Substitutions in a minibinder against a mycobacterial nuclear transport factor 2 family protein

The target is a nuclear transport factor 2 family protein from Mycobacterium sp. URHB0044, and the sequence used may be a single domain of it.

Target sequence: MTAGQNTVDAAAWVREHYATGTDALSVEGFVRDLADDVRMVSPAGELSGLAAVRASARALFSVLSALRHEIHTVATPSPSTIVVDATVTYWFLSGHQTSLPAVTTFQMRDGQVAIIHLDMDMTALRPAT

Starting design, an 82-residue minibinder: PRQKEAKVDGFRFILKFSPRMGVGMLFIFDDDDEDPDADAVFDYMGLGVDDLDEFLDEVREELESLPESVREAFEEFVERIR

Predicted starting complex, target first:
């Protein structure tokens, strides 16, 4: 059974992925289901390979006190594609807090995530002075 | 946004810098970046910085605790991306 087989399984996988990874500020939880050659694509650019994606998560989580996804919809436009519409709230160690809409697409391959596309306006992550 | 990767003196550098977003990231790996389980020798995210040289100065400060070989490779990387 893979995370992208149907919408019910995909929604359960997404909830677990966030709960054990990003929303727990757990680098190992975030990377657990990612392929060794995962690509992470965002408006800030692309990272290639599990080691680089792990480093990115570690760097981000190191400046946060908390992170939370509020999932609005999970869609499966194909057996290998999961699209998540969510509001993401970031609590920074600086005391800054921001919430922003995000659309995340997971491309699955052999039960692992091969590509993460993150669509969000990342200027909202800029801390207040 | 500026994104640069380079191999310098046995290290692999990854720079992502977005002045519009005020965010910079720099990662350093030993040159064997084919290991998916490799931890970065160094990872850093700078917030509220919109000048590349200022970001690189922040990185330089954070690198003071690392071996001279890493610091020297960083300075060569900086020269390459100018």
């Amino acid at each position: 059974m893979t995370a992208g087989q149907n919408t019910v399984d995909a929604a359960a996988w997404v909830r677990e992925h966030y709960a054990t990874g990003t929303d727990a500020l757990s680098v190992e939880g975030f990377v657990r289901d990612l392929a060794d050659d995962v690509r992470m694509v965002s408006p800030a650019g692309e990272l290639s390979g599990l080691a680089a994606v792990r480093a990115s998560a570690r760097a981000l989580f190191s400046v946060l006190s908390a992170l939370r996804h509020e999932i609005h919809t999970v869609a499966t436009p194909s057996p290998s594609t999961i699209v998540v519409d969510a509001t993401v709230t970031y609590w920074f160690l600086s005391g800054h807090q921001t919430s922003l809409p995000a659309v995340t697409t997971f491309q699955m391959r052999d039960g692992q995530v091969a590509i993460i596309h993150l669509d969000m306006d990342m200027t909202a992550l800029r801390p207040a002075t | 946004p500026r994104q640069k990767e380079a191999k310098v003196d046995g290290f692999r550098f990854i720079l992502k810098f977005s002045p519009r977003m005020g965010v910079g990231m720099l990662f350093i790996f030993d040159d064997d970046d084919e290991d998916p389980d490799a931890d970065a020798v160094f990872d850093y995210m700078g917030l509220g910085v919109d000048d590349l040289d200022e970001f690189l100065d922040e990185v330089r400060e954070e690198l003071e605790s690392l071996p001279e070989s890493v610091r020297e490779a960083f300075e060569e990387f900086v020269e390459r991306i100018r």

The binder lays its strands against a target helix and the strand and loops nearby. Binder K16 rests against target L47, while binder F27, F29, M45 and L47 cover a largely nonpolar surface that includes target A51, A55, A59, L60 and V63. Binder D37 forms a salt bridge with target R54, binder D39 and D43 with target R58, and binder D50 with target R126. The binder loop from P19 to M21 meets target P43, M122, T123 and R126.

All structures and effects on binding here are computed estimates, not measured results. Each variant is made from the current lead, initially the starting design, and compared with it.

The first substitution is G to L at position 48, where the binder's loop glycine only grazes target P127. I'd call it a loser for predicted binding. The leucine contacts target R126 and P127, but R126 loses its hydrogen bond to the backbone of binder P19 and its salt bridge to binder D50. The added bulk seems to cost more in polar contacts than it gains in packing.

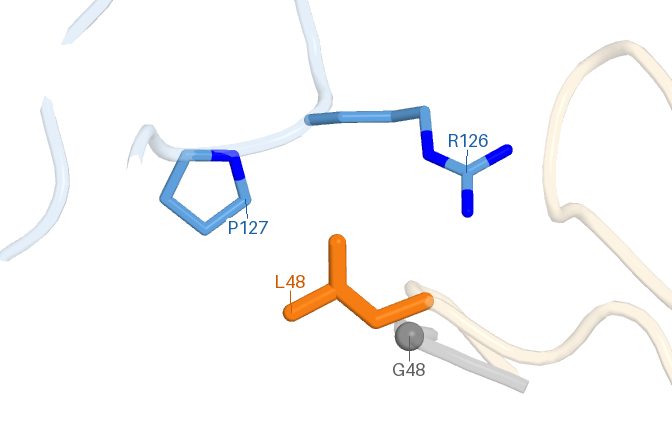
G to L at position 48 beside target R126 and P127, with the old side chain gray, the new one orange and target residues blue. In every panel, a dashed line is a polar contact in that particular model; the text counts only contacts that most of the models share.

Next is R to Q at position 20, a binder loop residue whose backbone hydrogen bonds to target R126. The predicted binding verdict is unfavorable. Glutamine keeps that bond, so the contacts do not explain the decline. Arginine's length or charge may help in some less direct way.

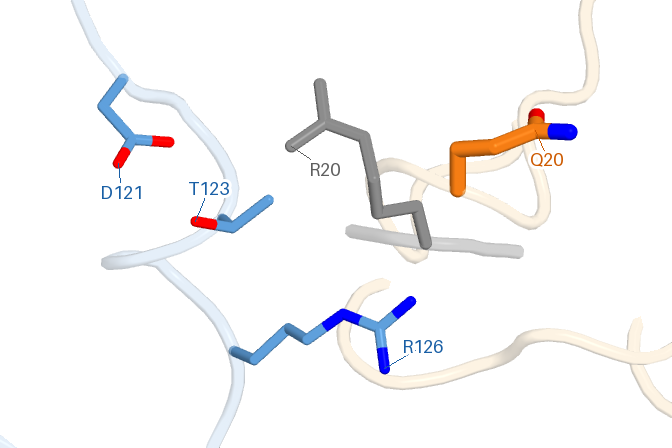
R to Q at position 20, with target D121, T123 and R126.

Q to M at position 3 changes a residue in the binder's first strand that lightly brushes target G45 and E46. The binding outlook is likely negative. The variant cannot be placed on the target with confidence. Methionine lacks glutamine's hydrogen-bonding amide, which may suit the polar backbone of this target strand.

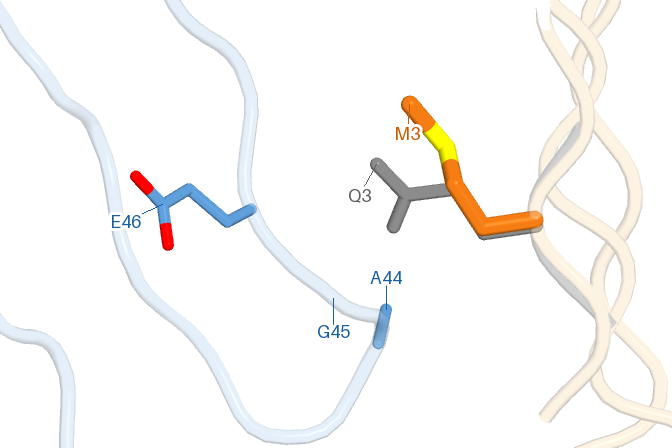
Q to M at position 3, with target A44, G45 and E46.

R to N at position 20 returns to the arginine whose backbone bonds to target R126. Against the current lead, this variant's modelled binding is judged far worse. Its placement is uncertain, so no new contacts can be read. Asparagine is a shorter version of glutamine and fares worse, which suggests that reach matters here.

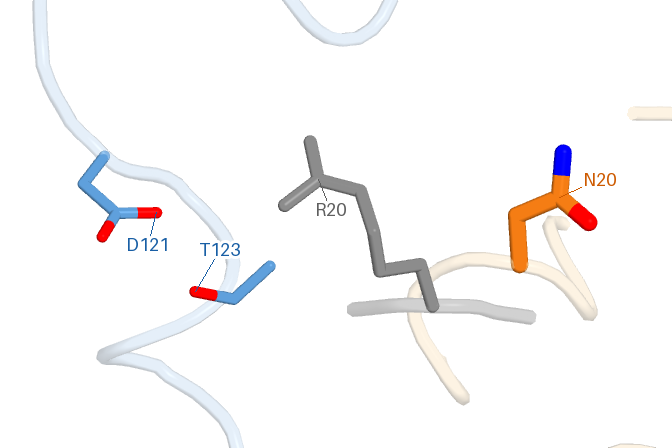
R to N at position 20, with target D121 and T123.

D to L at position 43 replaces an aspartate in the binder's fourth strand that lies against target R58 and forms a salt bridge with it. With this substitution, the complex is predicted to weaken sharply. No reliable binding arrangement emerges. A larger, wholly nonpolar side chain may fit poorly beside the charged end of R58, though this variant cannot separate size, polarity and charge.

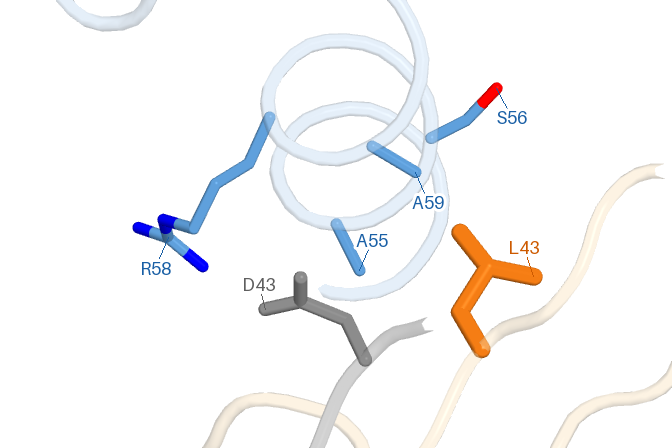
D to L at position 43, with target A55, S56, R58 and A59.

A to E at position 38 alters a binder loop residue in marginal contact with target A51 and R54. Given this substitution, the binder will likely bind the target about as before. The glutamate stays just as peripheral and forms no salt bridge with R54. An acid near an arginine apparently adds little unless the two actually pair.

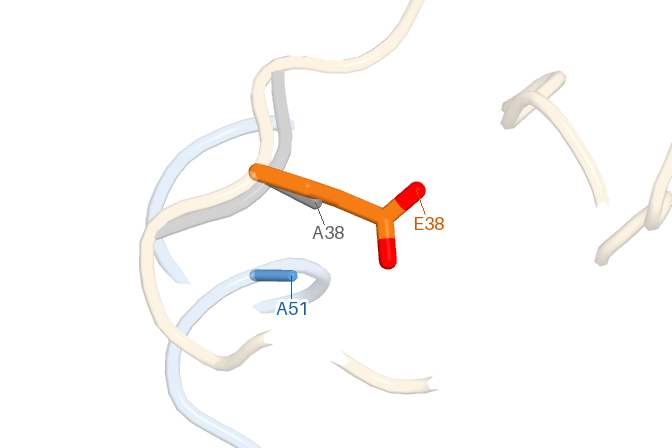
A to E at position 38, with target A51.

D to Y at position 50 changes the binder loop aspartate that pairs with target R126. I'd call this a heavy loser for predicted binding. The variant has no dependable position on the target. Tyrosine removes the negative charge and puts a large ring in its place, and either could unsettle this end of the interface.

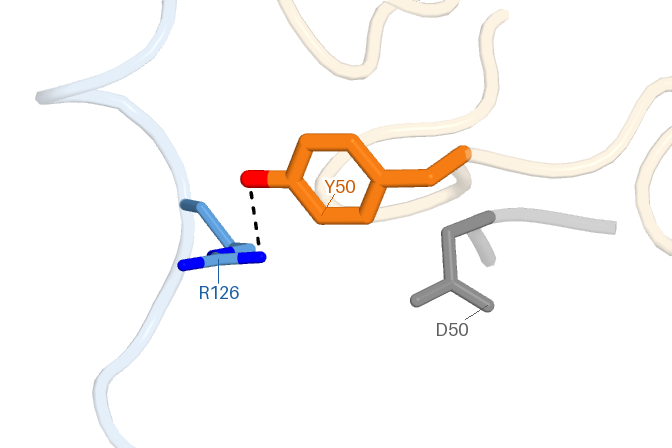
D to Y at position 50, with target R126.

F to Y at position 29 adds a hydroxyl to a ring in the binder's third strand that sits against target A51 and A52. The computed verdict on binding is strongly unfavorable. How the variant would dock is unclear. The alanine side chains offer a hydroxyl no partner, so it may be buried unsatisfied or simply lack room.

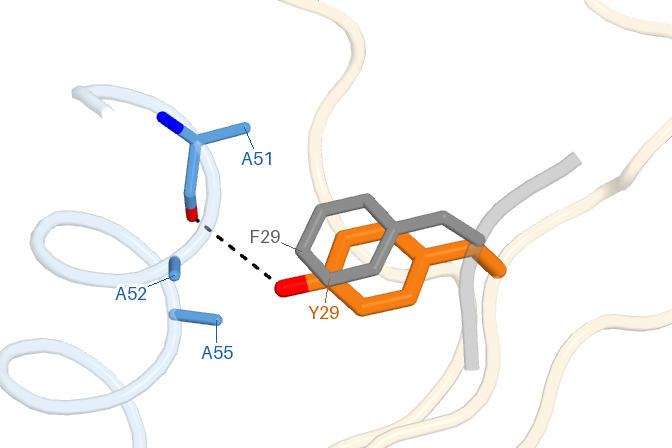
F to Y at position 29, with target A51, A52 and A55.

K to L at position 16 replaces the lysine in the binder's second strand that rests against target L47. The predicted binding outlook is strongly positive, and this variant becomes the current lead. The leucine touches the same target residue, so the gain probably lies in the quality of the contact. It gives target L47 a fully nonpolar neighbor and avoids holding a charge beside a greasy surface. Later variants all carry L16.

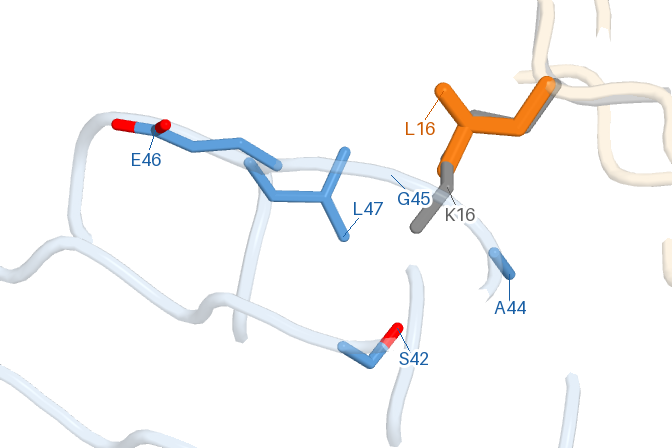
K to L at position 16, with target S42, A44, G45, E46 and L47.

D to Y at position 39 changes a binder loop aspartate that forms a salt bridge with target R58. Compared with the current lead, the variant's binding is predicted to be much worse. Its docking is too uncertain to interpret. The lost charge pair is a plausible cause, as is the difficulty of fitting a ring into this acidic loop.

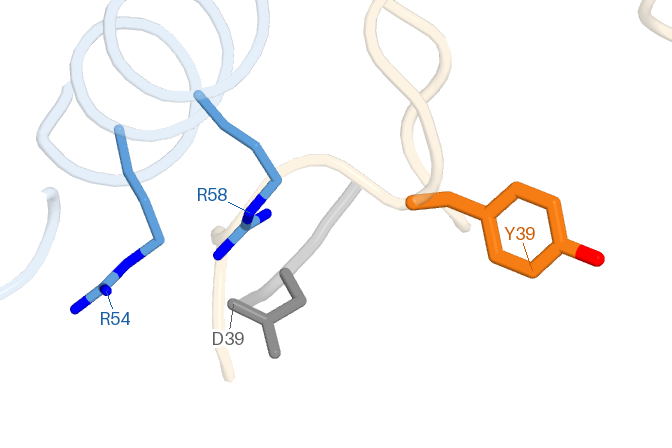
D to Y at position 39, laid onto the earlier design's pose, with target R54 and R58.

M to R at position 21 replaces the binder loop methionine nestled against target P43, M122 and T123. Owing to this substitution, the modelled complex weakens greatly. Arginine still reaches P43 and T123 but loses M122. It may be too long for the site, and its positive charge may be unwelcome near target R126.

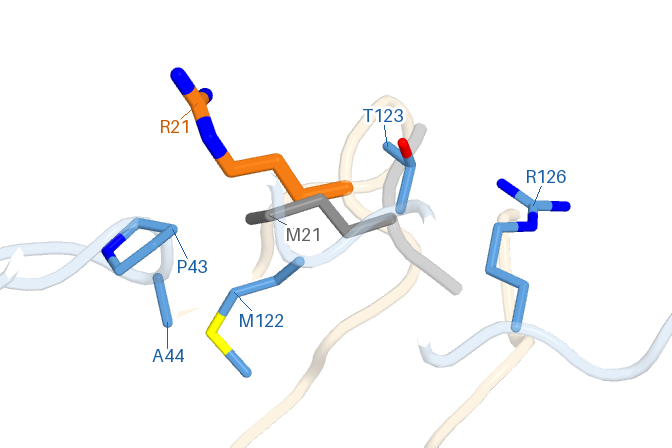
M to R at position 21, with target P43, A44, M122, T123 and R126.

R to L at position 20 again tests the arginine with a backbone hydrogen bond to target R126, now alongside binder L16. With leucine here, the binder will likely bind far worse. The prediction does not settle on a trustworthy complex. Glutamine, asparagine and leucine all fall short of arginine, with glutamine losing least, so a long polar side chain seems preferred. The backbone contact alone does not explain why.

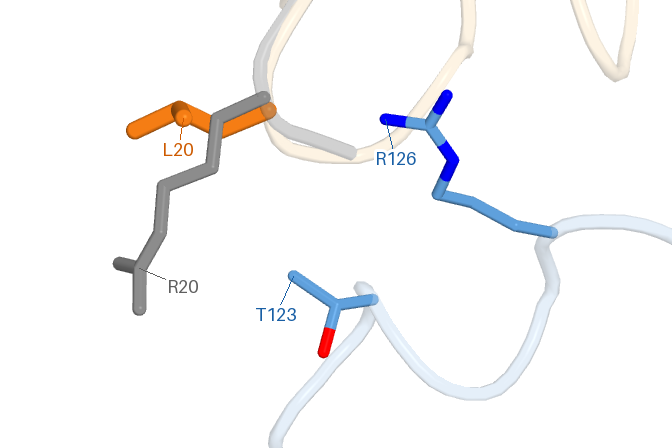
R to L at position 20, laid onto the earlier design's pose, with target T123 and R126.

A to F at position 40 enlarges a binder loop residue that only skims target A55 and R58. I'd call it a big loser in predicted binding. The ring does lie against both residues, but binder D39 loses its salt bridge with R58, and binder D37 loses contact with target L50. As at position 48, new bulk appears to displace more useful contacts nearby.

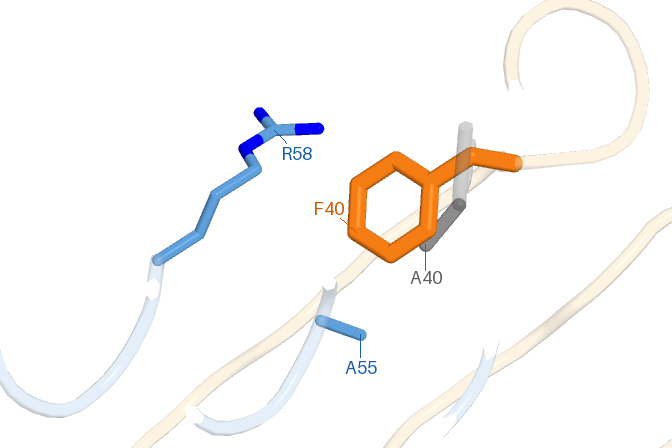
A to F at position 40, with target A55 and R58.

F to Y at position 29 comes up again, this time in the lead carrying L16, where the phenylalanine still meets target A51 and A52. The predicted verdict is strongly unfavorable, and once more the binder's position is unresolved. The same result in both backgrounds supports the idea that this spot tolerates a hydroxyl poorly.

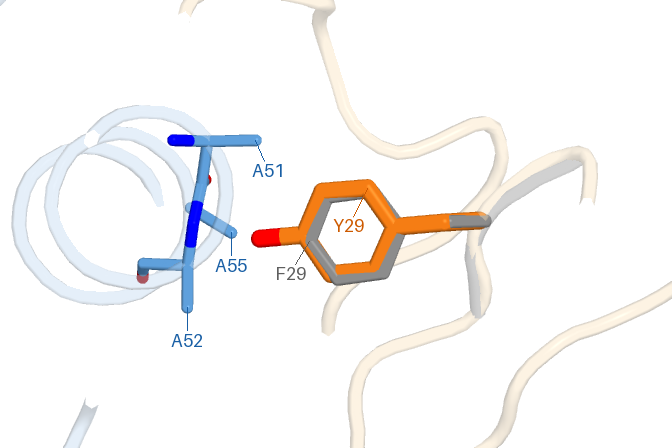
F to Y at position 29, laid onto the earlier design's pose, with target A51, A52 and A55.

M to T at position 45 shortens a side chain in the binder's fourth strand that covers target A59 and L60. The computed binding outlook is strongly negative. No credible docked structure results. Threonine is short, branched and partly polar, so it probably cannot fill the nonpolar space that flexible methionine reaches.

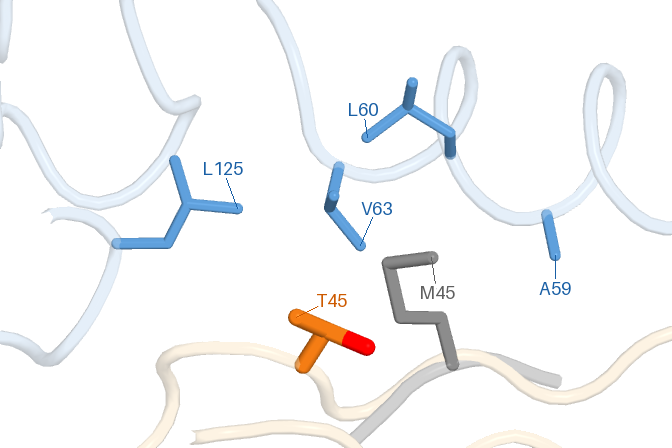
M to T at position 45, laid onto the earlier design's pose, with target A59, L60, V63 and L125.

D to T at position 43 replaces an aspartate that, in the current lead, touches target A55, R58 and A59 and forms a salt bridge with R58. The variant's predicted binding is judged about equivalent, and the lead stays unchanged. Threonine keeps only the contact with A55. Nearby, binder P36 gains contact with target L50 and a backbone hydrogen bond to target R54, but loses its backbone bond with target A51. Binder F29 leaves target A52, and binder D37 leaves target L50. The salt bridge at 43 thus looks dispensable, perhaps because binder D39 also pairs with R58. Since leucine fares so badly in the starting design, a small polar side chain may matter more here than charge.

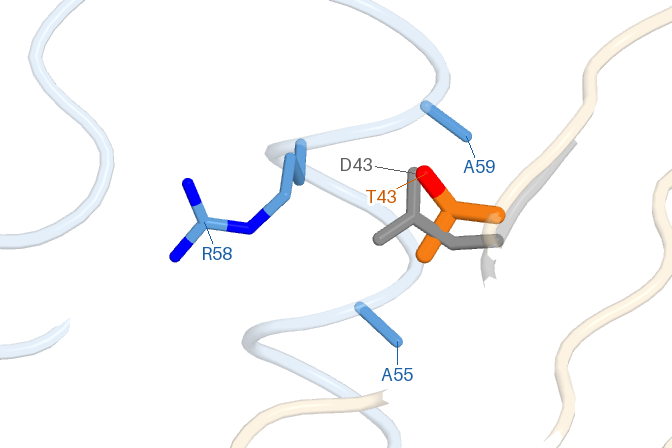
D to T at position 43, with target A55, R58 and A59.

M to Q at position 21 revisits the methionine against target P43, M122 and T123. Given this substitution, the binder will likely bind much better, and the variant becomes the current lead. Glutamine keeps P43 and M122, gives up T123, and hydrogen bonds to the backbone of M122. Binder L16 gains contact with target A44 and E46, and binder S18 with A44. Binder P19 loses its backbone bond to target R126, and the contacts of binder F29 with target A52 and binder D37 with target L50 also go. Unlike arginine, glutamine is uncharged and close to methionine in length, which probably lets it keep much of the fit while satisfying a backbone group.

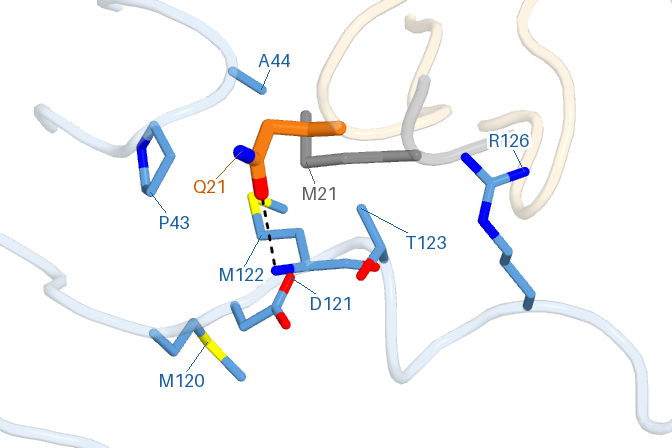
M to Q at position 21, with target P43, A44, M120, D121, M122, T123 and R126.

This variant is the best design overall. It carries K to L at position 16 and M to Q at position 21, its interface is modelled with confidence, and it is predicted to bind far better than the starting design.

Final sequence: PRQKEAKVDGFRFILLFSPRQGVGMLFIFDDDDEDPDADAVFDYMGLGVDDLDEFLDEVREELESLPESVREAFEEFVERIR

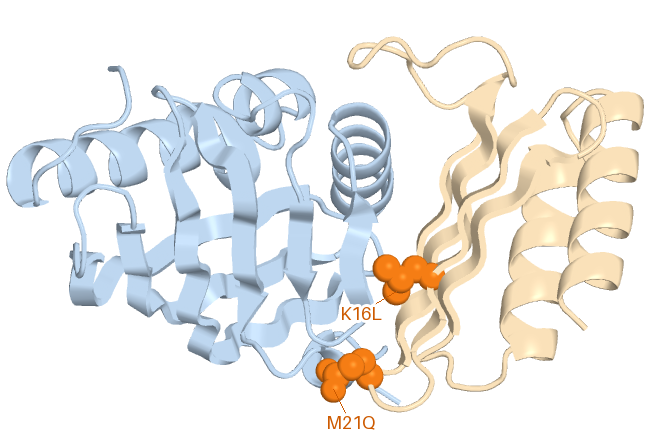
The whole final complex, with the target pale blue, the binder pale orange and the side chains that differ from the start as orange spheres.

For this target, the predictions favor nonpolar side chains across the middle of the interface. Binder position 16 prefers leucine to lysine against target A44 to L47, position 29 an unsubstituted phenylalanine ring against target A51, and position 45 the reach of methionine toward target A59 and L60. Binder F27 and L47 extend this surface, though neither is varied here.

Around it, the predictions favor well-placed polar groups. Glutamine at binder position 21 bonds to the backbone of target M122, and in the final model glutamine at 3 bonds to the backbone of target E46. Binder D39 pairs with target R58, and the untested D37 with target R54. Position 43 accepts small polar aspartate or threonine, and position 38 either alanine or glutamate. Binder R20 and D50 outperform the replacements tried, although their bonds to target R126 do not appear in the final model.

The predictions disfavor arginine at binder position 21, a hydroxyl on the ring at 29, threonine at 45, leucine at 43, methionine at 3 and tyrosine in place of the aspartates at 39 and 50. They also disfavor bulky side chains at 40 and 48, where extra contact comes at the expense of neighboring salt bridges.